# Minibinder mutants against an LHH domain-containing protein

The target was an LHH domain-containing protein from Bacillus salacetis.

Target sequence: MGRVLLNEDGHVVIPGKGKVSQGERVGVGTKGVGKEYKNYKYVEYTGITKINGEERDISRRVFQRIDIDYKRIDPDTGMTNFQLMKKGRAPIWKDGTVIELHHLIQREPGSMVEIPASMHDEYNKILHGLVENGGSFRNDPVLKKQYDNFRSKYWRWRAKQIDKSEL

Starting minibinder: QEDEYIPFEELFNKFVNEVHETILSRKRRSASELSDKFNATFRKVFDPPRKEGDKLTKEQIEEFEELAIKVIDKLEA

Co-folded model of the target and the binder:
């Protein structure tokens, strides 16, 4: 994220609002220009899932960790992080904890951030700021299934994006 | 005064500015201190009674999300 700018009226303007580039194709969800984060990169995931015969849009922004070691072996399964992700499972962080997907605002669908479980309590305090009025999606079985479907499809999709030179 | 209505866009811009100043601050803060400041700023700015129909636009939600990531990123710097 760049610095905050003032418009001609002296009001704060968030840089990058007019420069946001969305990835609209499945499998290529890169924001591109305006990546301002040290440890994260922005992508647009696009996709659908079927629940009870109805298509549901599971597209959303994902703020990805840039520092996942795809060759790291999970001692519990003997699989590399790449192999875990190909199976729709979350990769393991360098400290041995799982990298979790978290909603930035507690609503489904909604933007996601990849957070190692070891950092969850600290970052959860920051992420508590906005809550969708009137409901937890976790108590709605359709929205819960929608999110679960997104999560596994997302990790498989991300695995497909990994350059073979990193493997 | 406490009774004065402040337009929602002005409140949101104030929130954005205060969070940005926190991000730029050289003061070291724990995750708890930063989280408390972020949430306290949000509540102080948006807690007063609001006019019917005030809500965050999609763009404002995205701006909030980007600021939250920036705060998280600062913790890791």
């Amino acid at each position: 994220m760049g610095r905050v700018l003032l418009n001609e009226d002296g009001h704060v303007v968030i840089p990058g609002k007019g420069k946001v580039s969305q990835g609209e194709r499945v499998g290529v969800g890169t924001k591109g220009v305006g990546k301002e984060y040290k440890n994260y990169k922005y992508v647009e995931y696009t996709g659908i899932t079927k629940i009870n015969g109805e298509e549901r849009d599971i597209s959303r922004r994902v703020f990805q960790r840039i520092d996942i070691d795809y060759k790291r072996i999970d001692p519990d399964t003997g699989m590399t992080n790449f192999q875990l992700m190909k199976k729709g499972r979350a990769p393991i962080w360098k400290d041995g904890t799982v990298i979790e997907l978290h909603h930035l605002i507690q609503r489904e669908p909604g933007s996601m951030v990849e957070i190692p479980a070891s950092m969850h309590d600290e970052y959860n305090k920051i992420l508590h700021g906005l809550v969708e009025n009137g409901g937890s999606f976790r108590n709605d079985p359709v929205l819960k299934k929608q999110y679960d479907n997104f999560r596994s499809k997302y990790w498989r999709w991300r695995a497909k994006q990994i350059d073979k030179s990193e493997l | 005064q406490e009774d004065e209505y402040i337009p929602f866009e002005e409140l949101f811009n104030k929130f954005v500015n205060e969070v940005h100043e926190t991000i730029l601050s050289r003061k070291r803060r724990s995750a708890s201190e930063l989280s408390d400041k972020f949430n306290a700023t949000f509540r102080k700015v948006f807690d007063p009674p609001r006019k019917e129909g005030d809500k965050l636009t999609k763009e404002q939600i995205e701006e909030f999300e980007e600021l939250a990531i920036k705060v998280i990123d600062k913790l890791e710097a």

Every structure and outcome described here was computed, and none rests on a binding measurement.

## Ser32Gln and Ile69Trp

Against the target, the Ser32Gln/Ile69Trp mutant was predicted to perform far worse than the starting design. It could not be placed reliably. Binder Ser32 had only grazed target Lys125, but Ile69, on helix 3, had nestled among target Tyr37, Tyr40, Phe63, Leu104 and Val113. Tryptophan was probably too bulky for that hydrophobic pocket.

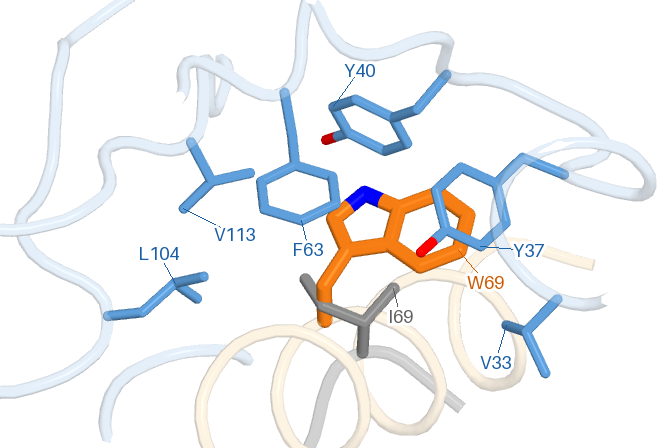
Ile69Trp beside target Tyr37, Tyr40, Phe63, Leu104 and Val113, with the old side chain gray, the new one orange and target residues blue. Only one of the repeated predictions is pictured each time, with dashes for its possible hydrogen bonds; the text counts only contacts that most of the models share.

## Phe42Met and Asp73Pro

With Phe42Met and Asp73Pro, the binder was expected to bind much less tightly, and no dependable complex emerged. Phe42, on helix 2, had rested on target Leu130. Asp73 had hydrogen-bonded to target Asn39 and to the backbone of Lys38 and Asn39. Proline cannot reproduce those bonds and disrupts helices, making it the likelier cause.

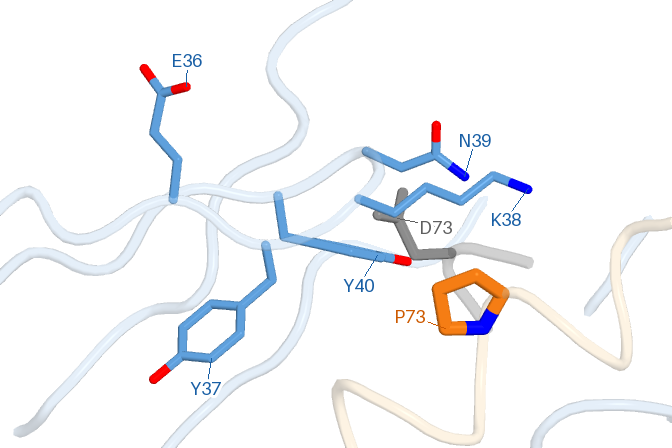
Asp73Pro with target Tyr37, Lys38, Asn39 and Tyr40.

## His20Tyr and Ala31Val

The modeled complex suggested that His20Tyr with Ala31Val left binding about unchanged. Binder His20, on helix 1, had touched target Val4, while tyrosine found no lasting partner. Val31 leaned on target Glu122 as alanine had. As the pose shifted, binder Glu66 reached target Tyr37 and binder Ser35 left target Ile126. The Val4 contact appeared dispensable.

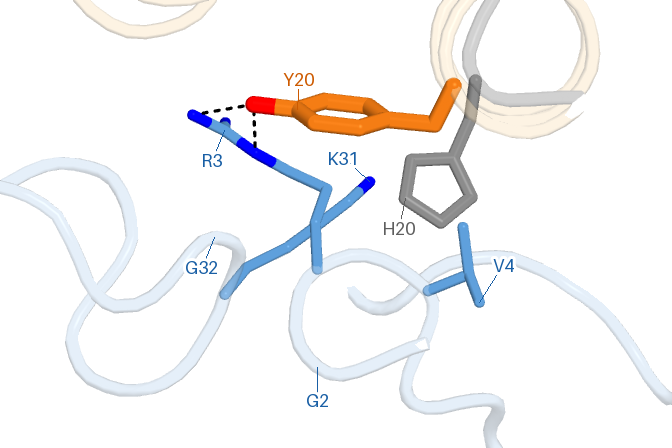
His20Tyr near target Gly2, Arg3 and Val4.

## Ile69Met and Glu76Arg

Under Ile69Met and Glu76Arg, the interface was predicted to become neither stronger nor weaker. In a shifted pose, flexible Met69 kept all of isoleucine's pocket contacts. Binder Glu76 had formed a salt bridge with target Arg65 and hydrogen bonds to Asn39, Tyr40 and Tyr123, whereas arginine merely brushed target Asn39 and Met119. Either that polar network mattered less than it appeared to, or methionine offset its loss.

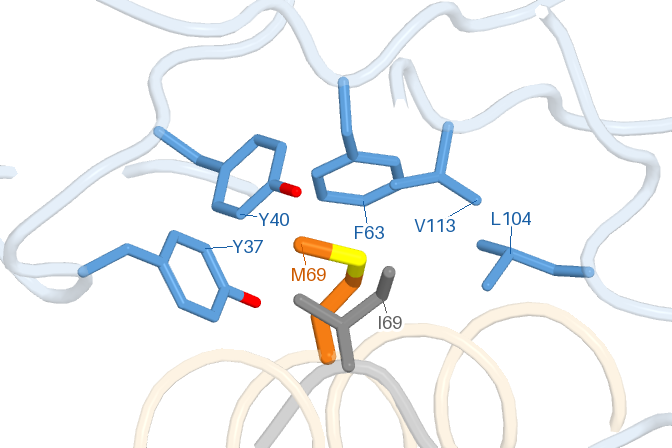
Ile69Met among target Tyr37, Tyr40, Phe63, Leu104 and Val113.

## Lys55Arg and Ile69Val

Computationally, the binder carrying Lys55Arg and Ile69Val bound more favorably than the starting design, and it became the working design. Loop position 55 had no steady partner before or after. Val69 gave up target Val113 but retained Tyr37, Tyr40, Phe63 and Leu104. The pose shifted, and the backbone of binder Glu66 gained a hydrogen bond to target Tyr37. The smaller side chain may have let helix 3 settle better, although neither mutation was tested alone.

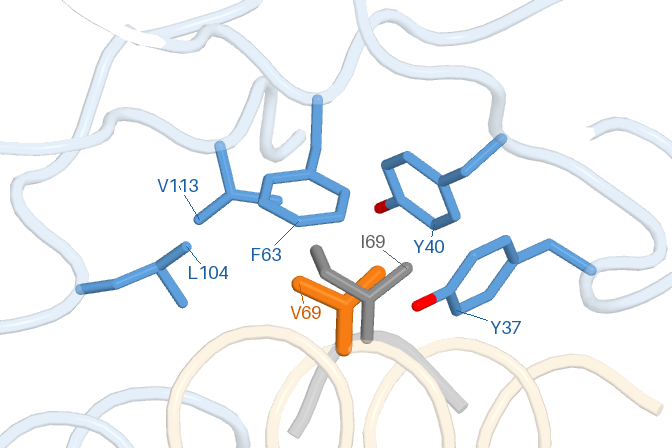
Ile69Val with target Tyr37, Tyr40, Phe63, Leu104 and Val113, the old binder superposed on the new pose.

## Leu56Tyr and Glu65Gln

The Leu56Tyr/Glu65Gln mutant was predicted to perform worse than the working design. Neither side chain at loop position 56 engaged the target consistently. Neutral Gln65 kept glutamate's hydrogen bond to target Ser111 and its packing with Leu104 and Ile105, but lost the salt bridge to Arg61. Binder Glu62 and Glu66 also lost contacts with that arginine. A new hydrogen bond from binder Asn39 to the target's Lys125 backbone apparently did not compensate.

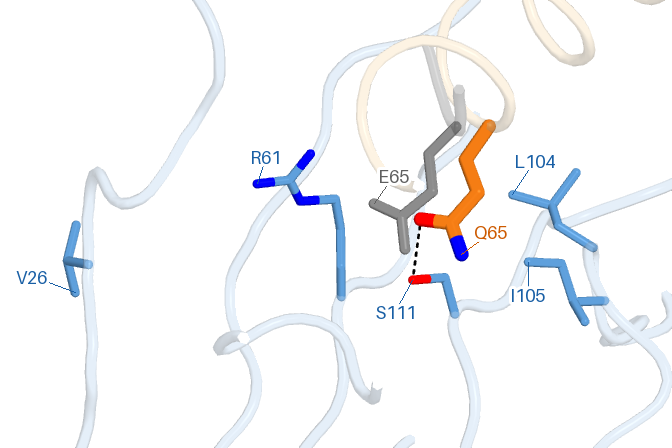
Glu65Gln with target Arg61, Leu104, Ile105 and Ser111.

## Glu65Arg and Ala77Lys

With Glu65Arg and Ala77Lys, binding was expected to be much weaker. Terminal Lys77 only skimmed target Lys38, like the alanine before it. In a different pose, binder Arg65 abandoned target Arg61 and Ser111, hydrogen-bonding instead to the backbone of Leu104 and Leu127 and lying against Leu104 and Leu130. Reversing the charge plausibly turned attraction to target Arg61 into repulsion.

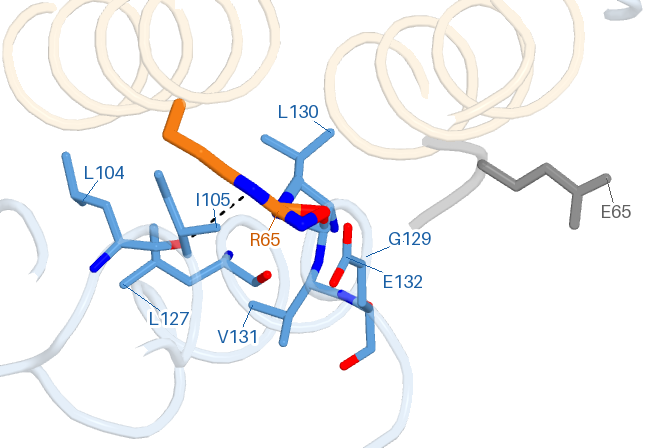
Glu65Arg near target Leu104, Leu127 and Leu130, with the old binder superposed on the new pose.

## Phe42His and Ala68Asp

Modeling suggested that Phe42His with Ala68Asp greatly loosened binding, leaving the binder's position uncertain. Phe42 had covered target Gly129 and Leu130, and Ala68 had sat in light contact with target Leu104 and Ile126. Both mutations brought polar groups to nonpolar surfaces, where shedding water is costly, so either could have been responsible.

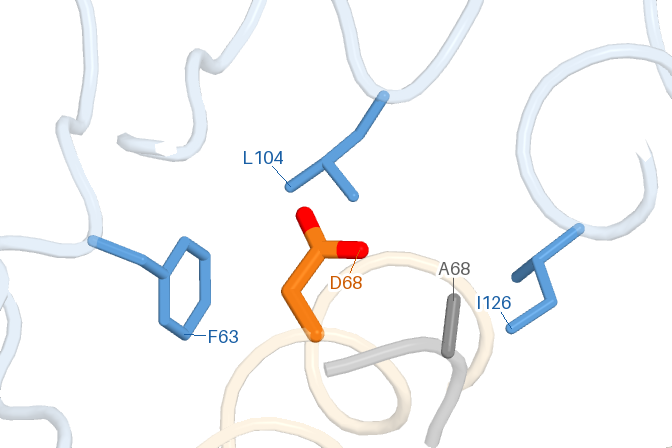
Ala68Asp near target Phe63, Leu104 and Ile126, with the mutant superposed on the earlier design's pose.

## Val69Glu and Glu76Asn

Under Val69Glu and Glu76Asn, the interface was predicted to become far weaker, and no trustworthy arrangement was found. Glu69 put a charge where valine had met the target's aromatic pocket. Asn76 removed the carboxylate that had paired with target Arg65 and Tyr123. Since an earlier mutant had tolerated losing Glu76, burying charge at position 69 seemed the larger problem.

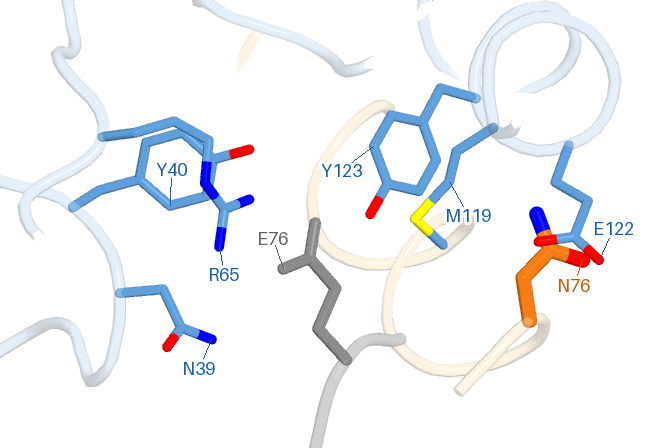
Glu76Asn near target Arg65, Met119 and Tyr123, with the mutant superposed on the earlier design's pose.

## Arg50Ile and Glu66His

In the calculations, the binder carrying Arg50Ile and Glu66His bound less favorably than the working design. Loop position 50 lacked a regular partner in both. Binder Glu66 had formed a salt bridge with target Arg61 and packed against Phe63. His66, in a different pose, hydrogen-bonded to target Tyr37 and Arg61 and touched Tyr42 and Phe63. These contacts were probably a poor exchange for the charge pair.

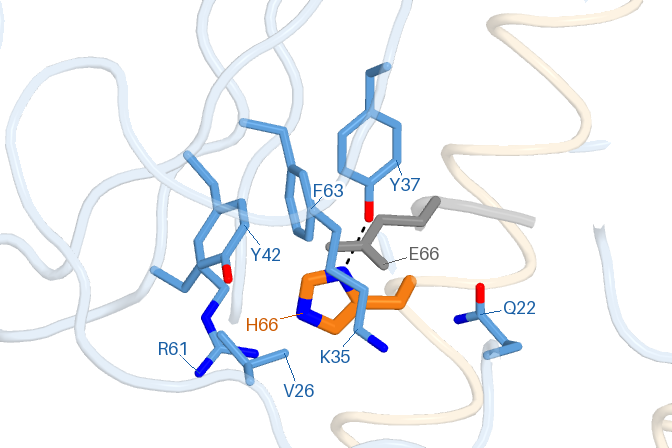
Glu66His with target Tyr37, Tyr42, Arg61 and Phe63, the old binder superposed on the new pose.

## Phe38Met and Val69Trp

The Phe38Met/Val69Trp mutant was predicted to perform far worse than the working design. No convincing complex formed. Binder Phe38 had rested against target Ile126, and methionine may have covered it less well. However, tryptophan at position 69 had now accompanied a large drop with different partner mutations, which pointed to crowding in the pocket that valine had occupied.

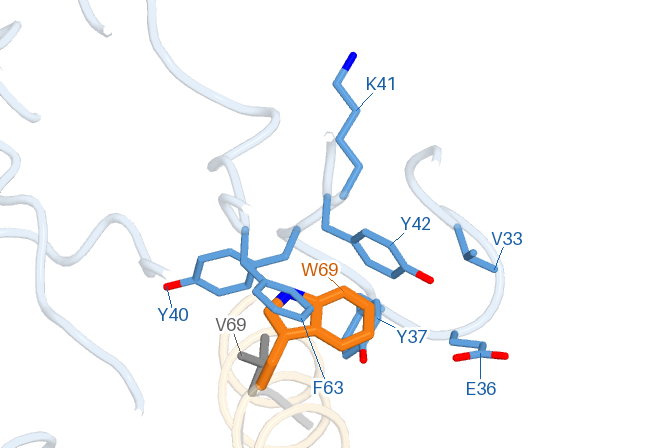
Val69Trp near target Tyr37, Tyr40 and Phe63, with the mutant superposed on the earlier design's pose.

## Asp47Asn and Glu65Gln

With Asp47Asn and Glu65Gln, the binder was expected to bind less tightly. Asn47, on helix 2, gained only a faint touch on target Met1. Gln65 again held target Ser111 but lost the Arg61 salt bridge, and this time Ile105 too. Binder Phe42 slipped off target Gly129, and binder Phe64 off target Ile105. The repeated decline with glutamine suggested that the charge at position 65 mattered.

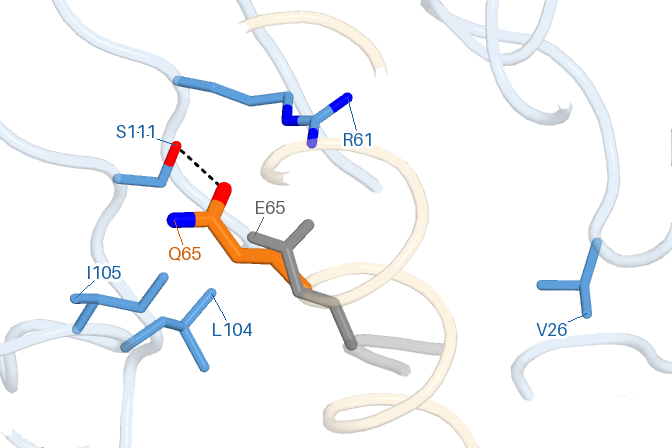
Glu65Gln among target Val26, Arg61, Leu104, Ile105 and Ser111.

## Val69Tyr and Leu75Arg

The prediction was that Val69Tyr with Leu75Arg sharply loosened binding. The mutant had no well-defined placement. Tyrosine, like tryptophan, probably overfilled the pocket around position 69. Arginine also replaced a leucine that had lain against target Tyr123 with a charged side chain, but its share of the loss could not be separated.

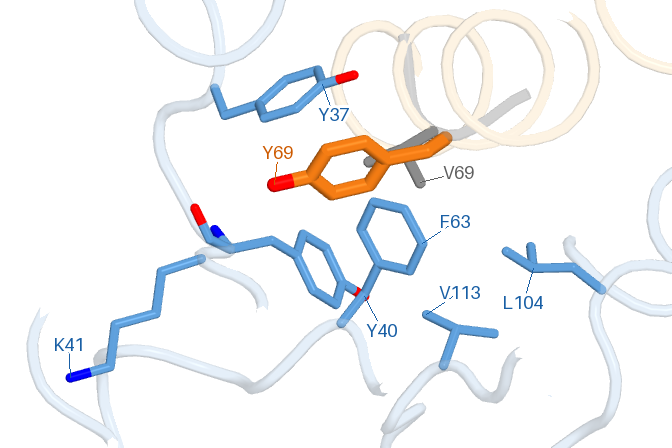
Val69Tyr among target Tyr37, Tyr40, Phe63, Leu104 and Val113.

## Phe42Leu and Leu75Met

Under Phe42Leu and Leu75Met, the interface was predicted to become much stronger, and this mutant became the working design. Leu42 preserved phenylalanine's contacts with target Gly129 and Leu130. Where Leu75 had met only target Tyr123, the longer Met75 spread across Glu122, Tyr123 and Ile126. The pose shifted, and binder Val71 left target Ile126. Broader coverage of this target helix was a plausible explanation, but leucine's fit at position 42 may also have contributed.

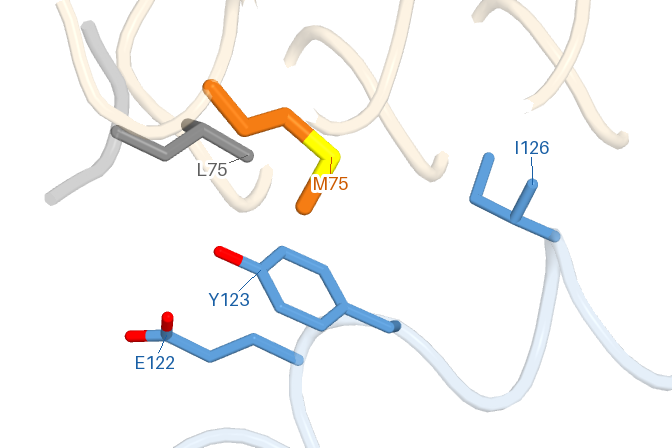
Leu75Met against target Glu122, Tyr123 and Ile126.

## Glu9Asp and Leu56Phe

Computationally, the binder carrying Glu9Asp and Leu56Phe bound far less favorably than the working design. Glu9, on helix 1, had grazed target His11, and Leu56 had grazed target Leu130; neither replacement held a contact. In the shifted pose, binder Ile61 left target Ile105, and binder Glu76 lost its hydrogen bond to target Tyr123 while reaching Met119. These modest changes did not explain so large a drop.

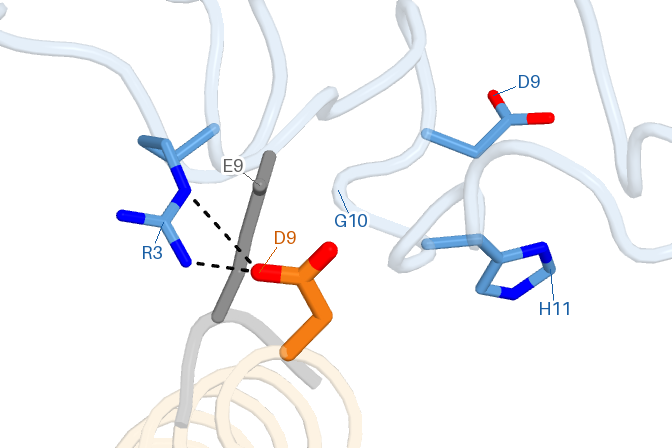
Glu9Asp near target Arg3, Gly10 and His11.

## Ser35Ile and Ala68Val

The Ser35Ile/Ala68Val mutant was predicted to perform far worse than the working design. Both mutations enlarged residues that had only lightly touched the target. Ile35 now pressed on target Ile126, and Val68 on target Leu104, but binder Phe38 and Ile72 both lost Ile126 as the pose moved. The added bulk may have wedged established contacts apart.

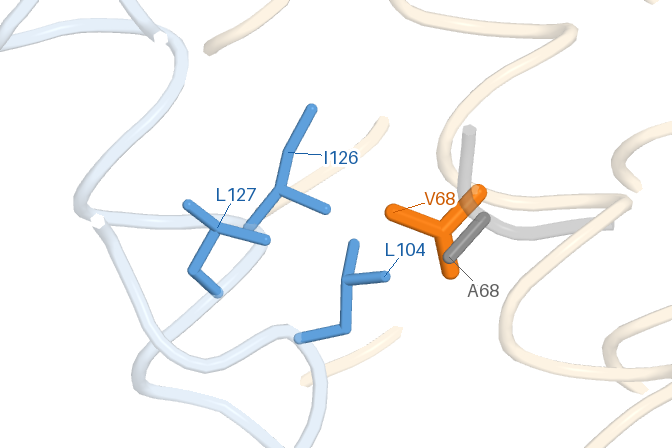
Ala68Val near target Leu104, Ile126 and Leu127.

## Asn17Thr and Leu67Phe

With Asn17Thr and Leu67Phe, binding was expected to be much weaker. Thr17 lost asparagine's marginal touch on target Ile14, while Phe67 reached target Leu5 from a position previously without a steady partner. The pose shifted, and binder Phe38, Leu42 and Phe64 lost target Ile126, Gly129 and Ile105, respectively. New contacts with target Lys125, Gly129 and Met119 from other binder residues apparently could not replace that packing.

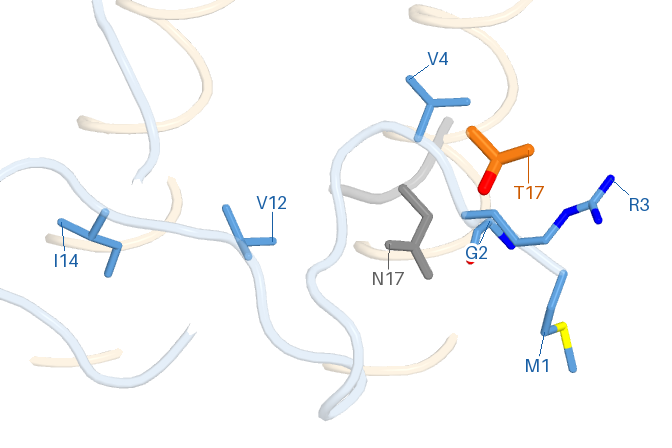
Asn17Thr near target Val4, Val12 and Ile14.

## The final design

The best design overall carried Phe42Leu, Lys55Arg, Ile69Val and Leu75Met. It was predicted to bind far better than the starting design, with a confidently modeled interface.

Final sequence: QEDEYIPFEELFNKFVNEVHETILSRKRRSASELSDKFNATLRKVFDPPRKEGDRLTKEQIEEFEELAVKVIDKMEA

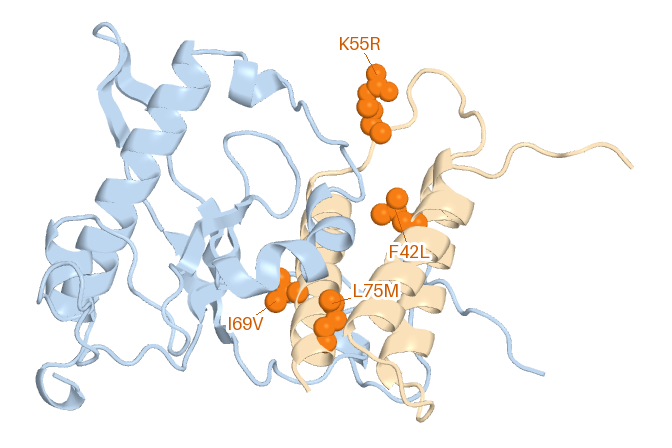
The final complex, with the target pale blue, the binder pale orange and side chains that differ from the start as orange spheres.

## What this target wants from a binder

The predictions favored an interface carried by helix 3 and supported by helix 2, though mutations always came in pairs, so individual preferences remained inferences. Binder position 69 called for a modest, nonaromatic hydrophobic residue facing target Tyr37, Tyr40, Phe63 and Leu104. Valine appeared in the best design, and isoleucine and methionine also fitted. Every mutant with tryptophan, tyrosine or glutamate there fared much worse.

The favored polar arrangement placed binder Glu65 and Glu66 beside target Arg61, with binder Asp73 bonding to the target loop at Lys38 and Asn39. Binder Glu76 paired with target Arg65 but seemed more replaceable.

Nonpolar side chains suited the remaining surface: binder Met75 and Ile72 on target Tyr123 and Ile126, binder Phe38 on Ile126, and binder Leu42 and Phe64 on target Leu130. The predictions argued against removing the acids at binder positions 65 and 66, placing proline at 73, enlarging the small residues at 35 and 68, or trading central packing for peripheral contacts.